# Redesigning a minibinder against 8-oxo-dGTP diphosphatase

The target was 8-oxo-dGTP diphosphatase from Pseudomonadota.

Target sequence: MCQNSYKLIKLIYSRPILYQSHEIFGSKHIEVAVLVLINHQNRVLLTQRRCDVHLPDYWEFPGGKIESEETPKQALLREIQEELAYQPSQAQAWQKIDYQYPDFSVRLHIFKEHAEQPQVHSNEQQAMQWCAITELSNQQLPPANQGIVDALMQL

Starting binder: QSEEEKKAAYELFKILKRMYKKGKLSEEEFARILEIMKKLNPKAFLYVVSADYYKGLLDDDDDQ

Predicted starting complex, target first:
């Protein structure tokens, strides 16, 4: 059993005092920077979280939360360095994808970089794979990431 | 359909989480139920854990 179950439990109760709902009441929102790193074999990098022992087949594009006072590019550079020991200096902003969950929303700021042989190394003991773009539909990816797959298939 | 299944699984997960926090569900029982949910409907399970991950980012700045 790893920290994943513990983190899930920690998430439950920061809700404020209940009052009449208005359209602005459900304004909880998260912004995330995400890297689509494509190598010379037209494969993209996917990672698994370190403590996802209950989700061994669960993959995602690398990235993380954009913190206060960061631009999306700054967050990308920080997260990718932390996770992969890699500097995506050539990454270009590509897309923004909005996804709505019942009680919060997420905006993904998608950056794309083509690199011949990028030197990525697991810094957080996460699993990594290089997945062919044509095989992405066979991966178990978070629903918010499906928009990235759809966009890649349109290239 | 598939979207109804995802929403239902998410509501179930929120109930289970509340039960666990109140001590009405052991850690072993909670983990076992999650494994069952994963086997029964892997796509709905993925939706739930992905939603919960992002929701956790809302509160992460105060955790130790």

All structures and binding outcomes here were predicted computationally, and none was measured.

## Round 1

R18E and D52E left an about equally good binder in the prediction, so the starting design remained the current lead. Neither position, in helices 1 and 3, touched the target consistently before or after. The pose shifted, with binder A51 reaching target F104 and binder S50 leaving target P142.

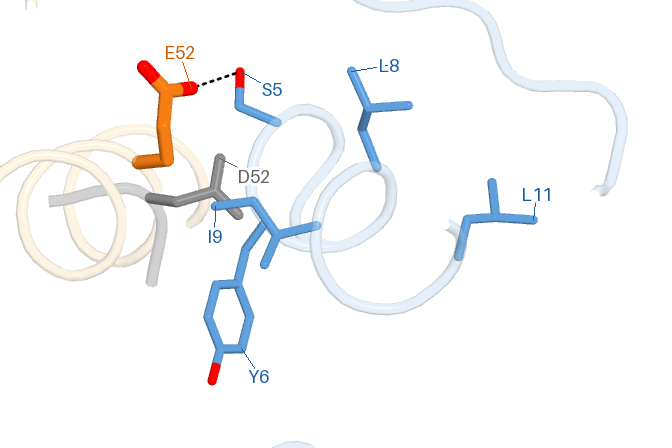
D52E with target Y6, L8 and I9, showing the old side chain in gray, the new one in orange and target residues in blue. Throughout, dashed lines are the polar contacts of just the one model drawn; the text goes by what most predictions agree on, which may be fewer bonds.

## Round 2

The K55R, G56S and L58Y variant was essentially unchanged in predicted binding and was set aside. In helix 3, arginine preserved lysine's salt bridge to target D103 and packing against F104, while position 56 made no lasting contact. In the following loop, tyrosine kept leucine's contacts with target K28 and I30 but lost F104.

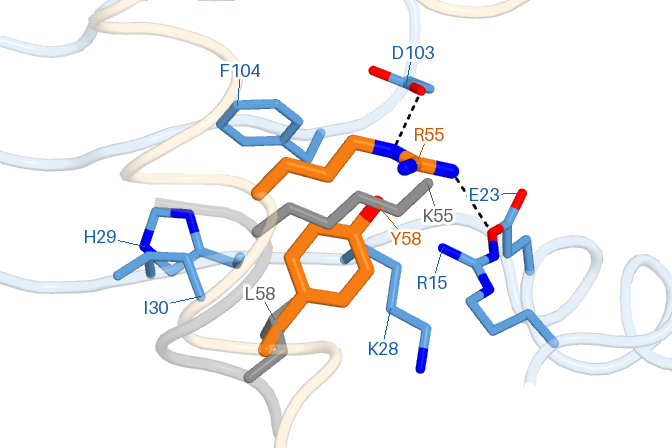
L58Y and K55R with target K28, I30, D103 and F104.

## Round 3

Bearing V49A, the binder was predicted to bind more strongly and became the current lead. Valine in helix 3 had touched only target L55, whereas alanine also reached P56 and Y58. Smaller and more helix-friendly, alanine probably let the helix settle closer to this patch. Binder A31 also met target H54, although binder L46 left target P142.

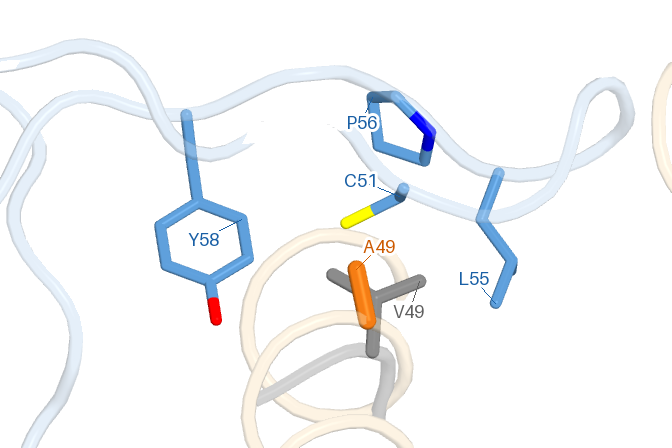
V49A with target L55, P56 and Y58.

## Round 4

Introduced together, K7E, F13Y and L46I roughly preserved modelled binding and were not kept. In helix 1, positions 7 and 13 still rested against target P102 and L55, respectively. Isoleucine in helix 3 added target P56 to leucine's partners, Y58 and Q140. Binder E3 and E27 gained hydrogen bonds to target Y99 and H54, while binder A31 lost H54.

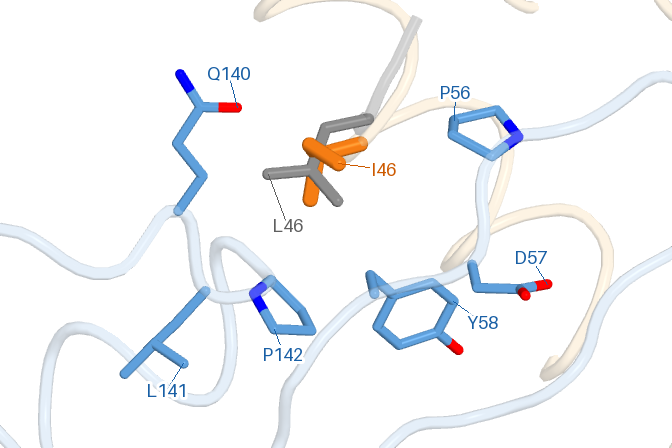
L46I with target P56, Y58 and Q140.

## Round 5

A49E was predicted to be highly detrimental to binding and was rejected. Glutamate touched target L55 and Y58 but lost P56, and the pose shifted, separating binder K7 from target P102 and binder A31 from target H54. A longer, charged side chain probably fitted poorly against this snug, largely nonpolar patch.

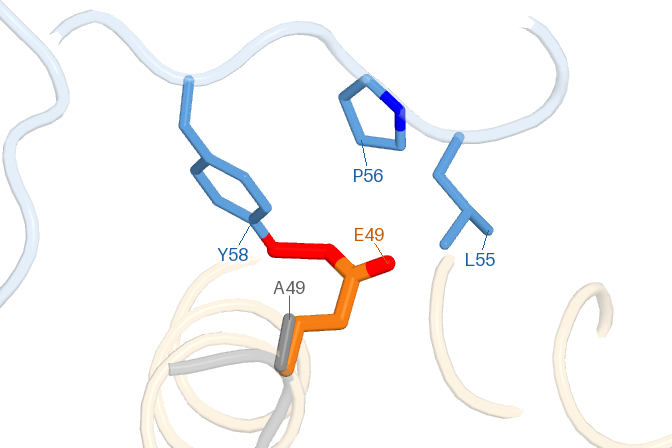
A49E with target L55, P56 and Y58, the old binder laid onto the new pose.

## Round 6

The combination of L46N, Y47W, D52M and Y54I sharply lowered predicted affinity and was discarded. The variant could not be placed reliably on the target. In the current lead, these helix 3 positions covered much of the interface: L46 met target Y58 and Q140, D52 met target L55, and Y47 and Y54 shared target Y101. Disturbing that packing was a plausible cause, but no single replacement could be blamed.

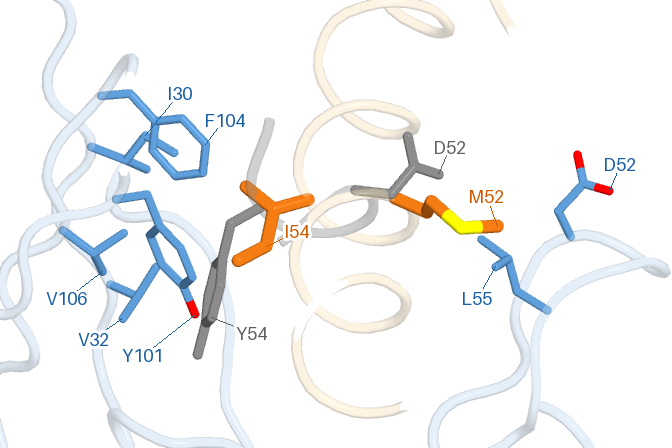
Y54I and D52M with target L55, Y101, F104 and V106, the variant laid onto the earlier design's pose.

## Round 7

L34F with K55R gave a weaker predicted binder, so the current lead stood. Phenylalanine in helix 2 kept leucine's contact with target H54 and added I12, but the pose moved and binder R55 lacked the salt bridge to target D103. Arginine had made that bridge in round 2, so the bulkier F34 may have displaced the binder.

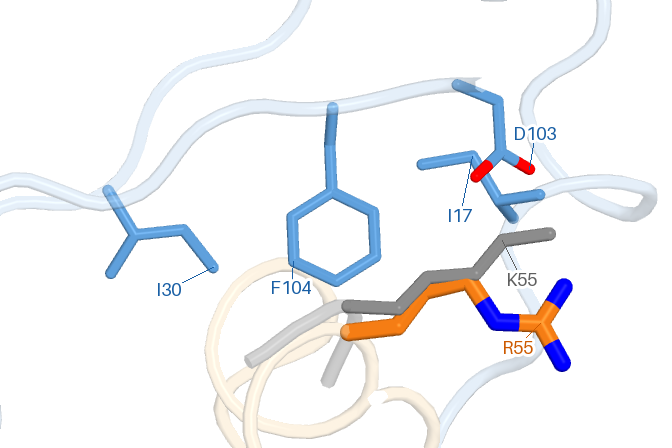
K55R with target D103 and F104, the old binder laid onto the new pose.

## Round 8

Predicted binding improved for the K14R, A31S, K38R and S50Q variant, which became the current lead. In helix 3, glutamine retained serine's packing against target Y58 and P142, and its longer side chain reached N145 with a hydrogen bond. Binder R14 in helix 1 kept the salt bridge to target D103 and added packing there. In helix 2, S31 only grazed target H54, and position 38 remained unengaged. Q50 and R14 were plausible contributors, though neither was tested alone.

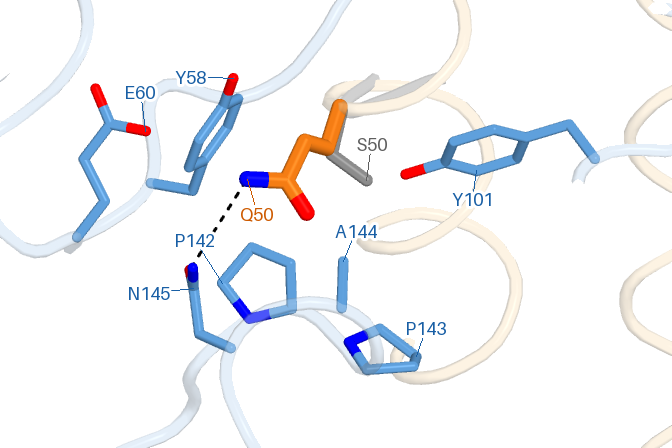
S50Q with target Y58, P142 and N145.

## Round 9

With F13Y, S31A, A49P and L58V, the binder was expected to bind less strongly, and the set was dropped. Positions 13 and 31 kept their contacts, proline added target L55, and valine lost target H29. The pose shifted, pulling binder Y47 off target Y99 and Y101 and breaking the salt bridge from binder K55 to target D103. Proline lacks a backbone amide hydrogen and may have distorted helix 3.

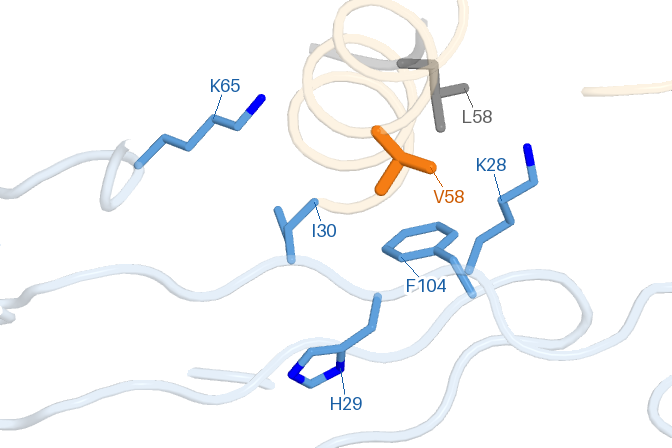
L58V with target K28, H29, I30 and F104.

## Round 10

L57M and D59N roughly maintained computed binding and were not adopted. At the end of helix 3, methionine reproduced leucine's packing against target I30 and K65 and also reached V32. The hydrogen bond to K65 survived, consistent with its use of the backbone. Loop position 59 had no persistent partner either way.

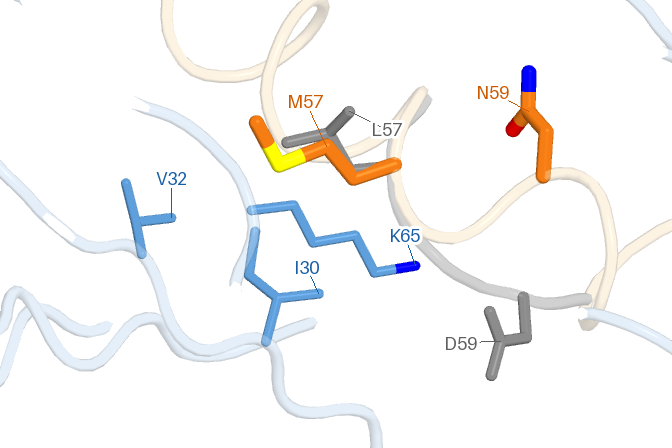
L57M and D59N with target I30, V32 and K65, the old binder laid onto the new pose.

## Round 11

K6D with E11L was beneficial for predicted binding, and both were carried forward. In helix 1, E11 had lacked a stable partner, whereas leucine nestled against target Y13, Y19 and P102. Position 6 only brushed the target before and after. Covering those rings with a nonpolar side chain seemed the likelier explanation, although the pair was not separated.

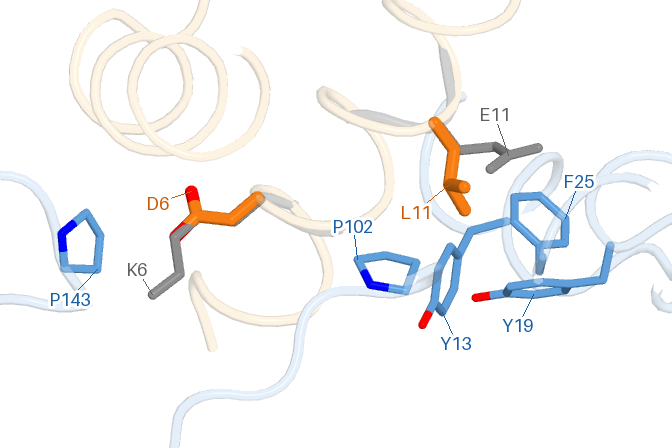
E11L and K6D with target Y13, Y19, P102 and P143, the old binder laid onto the new pose.

## Round 12

F45S, Y53K, Y54W and D63N greatly reduced predicted affinity, leaving the current lead in place. In helix 3, serine lost phenylalanine's contact with target L55, and lysine traded tyrosine's hydrogen bond to target R49 for a salt bridge to E60. Tryptophan reached target L108 and A144 but left F104, while N63 in the tail skimmed target K28. Binder K55 lost its bridge to target D103, and binder L57 lost target I30 and its K65 hydrogen bond. The larger ring may have dislodged these neighbors.

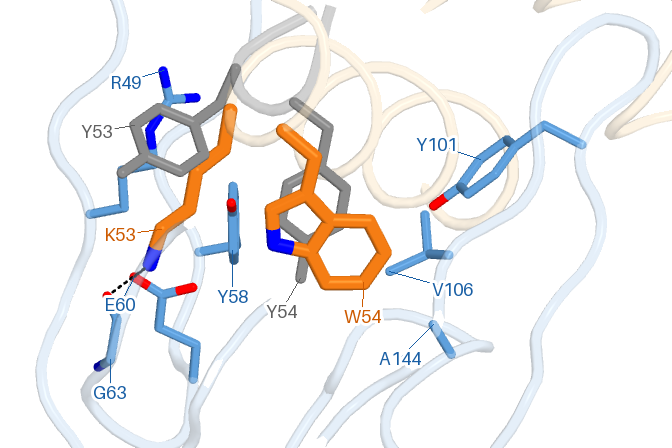
Y54W and Y53K with target R49, E60, Y101, V106 and A144.

## Round 13

A8V, L46I and K55R produced a stronger predicted binder, which became the current lead. Isoleucine exchanged leucine's contact with target Q140 for packing against the rings of P56, Y58 and P142. Position 8 in helix 1 lost target Y13. Binder R55 held target D103 and F104 despite nearing the positive K28, and binder D59 gained a salt bridge to target K65. L46I and K55R had both appeared in sets that brought no gain, so any benefit from them apparently depended on context.

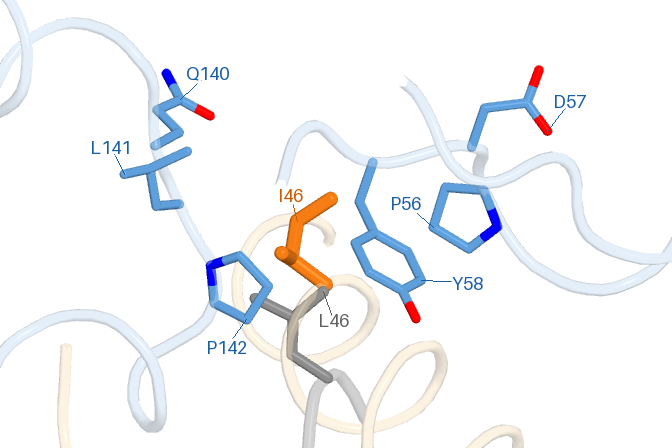
L46I with target P56, Y58, Q140 and P142.

## Round 14

The A49G, A51D and Y54W variant was severely impaired in predicted binding and was rejected. No dependable pose emerged, so any explanation was tentative. Glycine removed the methyl group facing target P56 and Y58 and could destabilize helix 3. Aspartate put a charge where alanine had met target Y101, and tryptophan again enlarged a well-packed position.

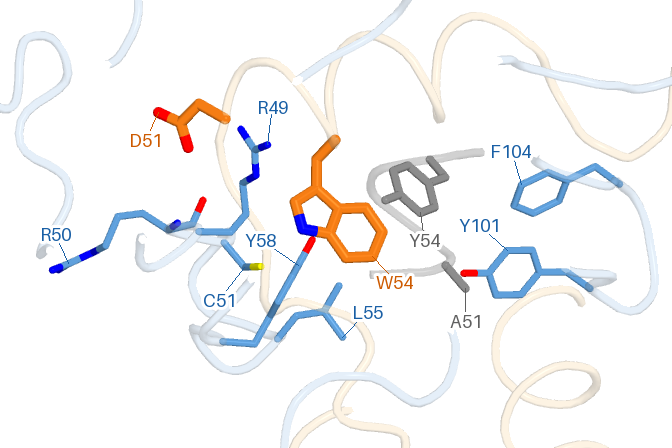
Y54W and A51D with target Y101 and F104, the variant laid onto the earlier design's pose.

## Round 15

Carrying F45M, Y53K and L57M, the binder was predicted to bind about as strongly, so the current lead stayed. Binder M45 kept target P56 but lost L55, and M57 matched leucine's contacts. Binder K53 bridged to target E60, but lost the hydrogen bond to R49 and put a positive charge beside it. These effects may have cancelled.

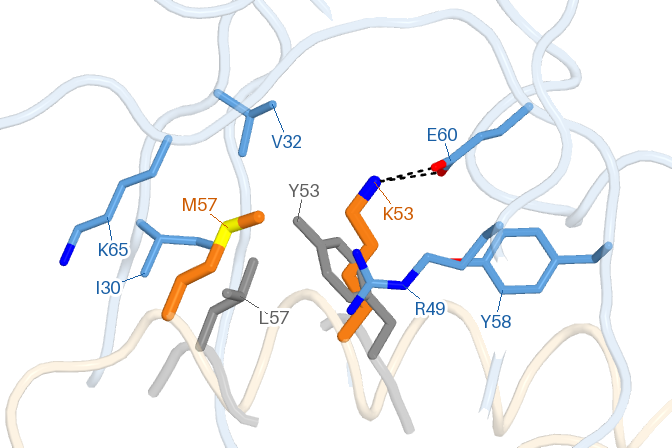
L57M and Y53K with target I30, R49, E60 and K65.

## Round 16

K43Q, Y53K, L57M and D59G left modelled binding much the same and were not retained. Position 43 in helix 3 remained peripheral, binder K53 repeated its trade between target R49 and E60, and binder M57 added target V32. Glycine removed the salt bridge to target K65, suggesting that this link was dispensable here.

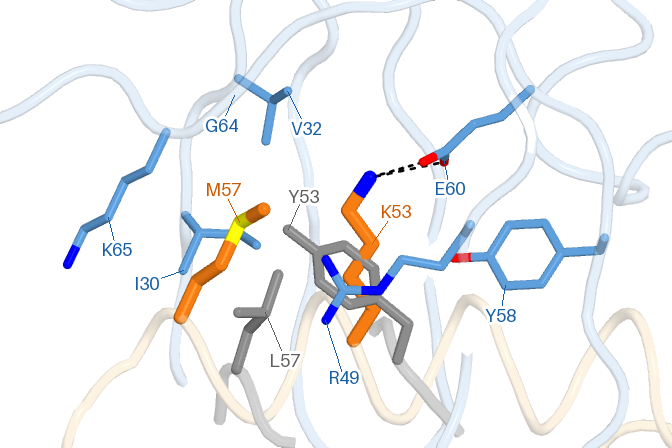
L57M and Y53K with target V32, R49, E60 and K65.

## The final design

The round 13 design was the best overall, with far better predicted binding than the start and a confidently modelled interface. It carried K6D, A8V, E11L, K14R, A31S, K38R, L46I, V49A, S50Q and K55R.

Final sequence: QSEEEDKVAYLLFRILKRMYKKGKLSEEEFSRILEIMRKLNPKAFIYVAQADYYRGLLDDDDDQ

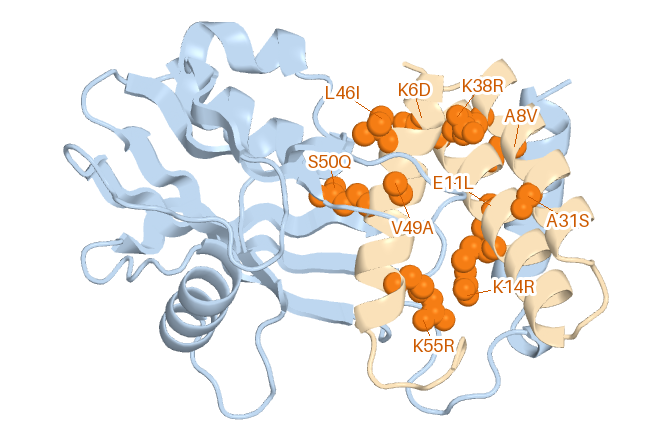
The final complex, with the target pale blue, the binder pale orange and side chains that differ from the start as orange spheres.

## What this target wants

The predictions favored a closely fitting helix 3. They preferred a small alanine at binder position 49, against target P56 and Y58, the only gain traced to one replacement. Beside it, the best design used nonpolar I46 and the longer, polar Q50, which hydrogen-bonded to target E60 and N145. Binder Y47, A51 and Y54 packed against target Y101, with Y54 also covering V32, F104 and V106.

Around this core, the favored designs placed leucine at 11 against target Y13 and P102, and positive side chains at 14 and 55 against target D103. Helix 2 lay against target H54. Leucine or methionine suited position 57, beside target I30, and tyrosine or lysine could serve at 53.

The predictions argued most directly against glutamate at 49. Proline or glycine there, aspartate at 51, phenylalanine at 34, and replacements of Y47 or Y54 also accompanied weaker predicted binding, although always alongside other changes.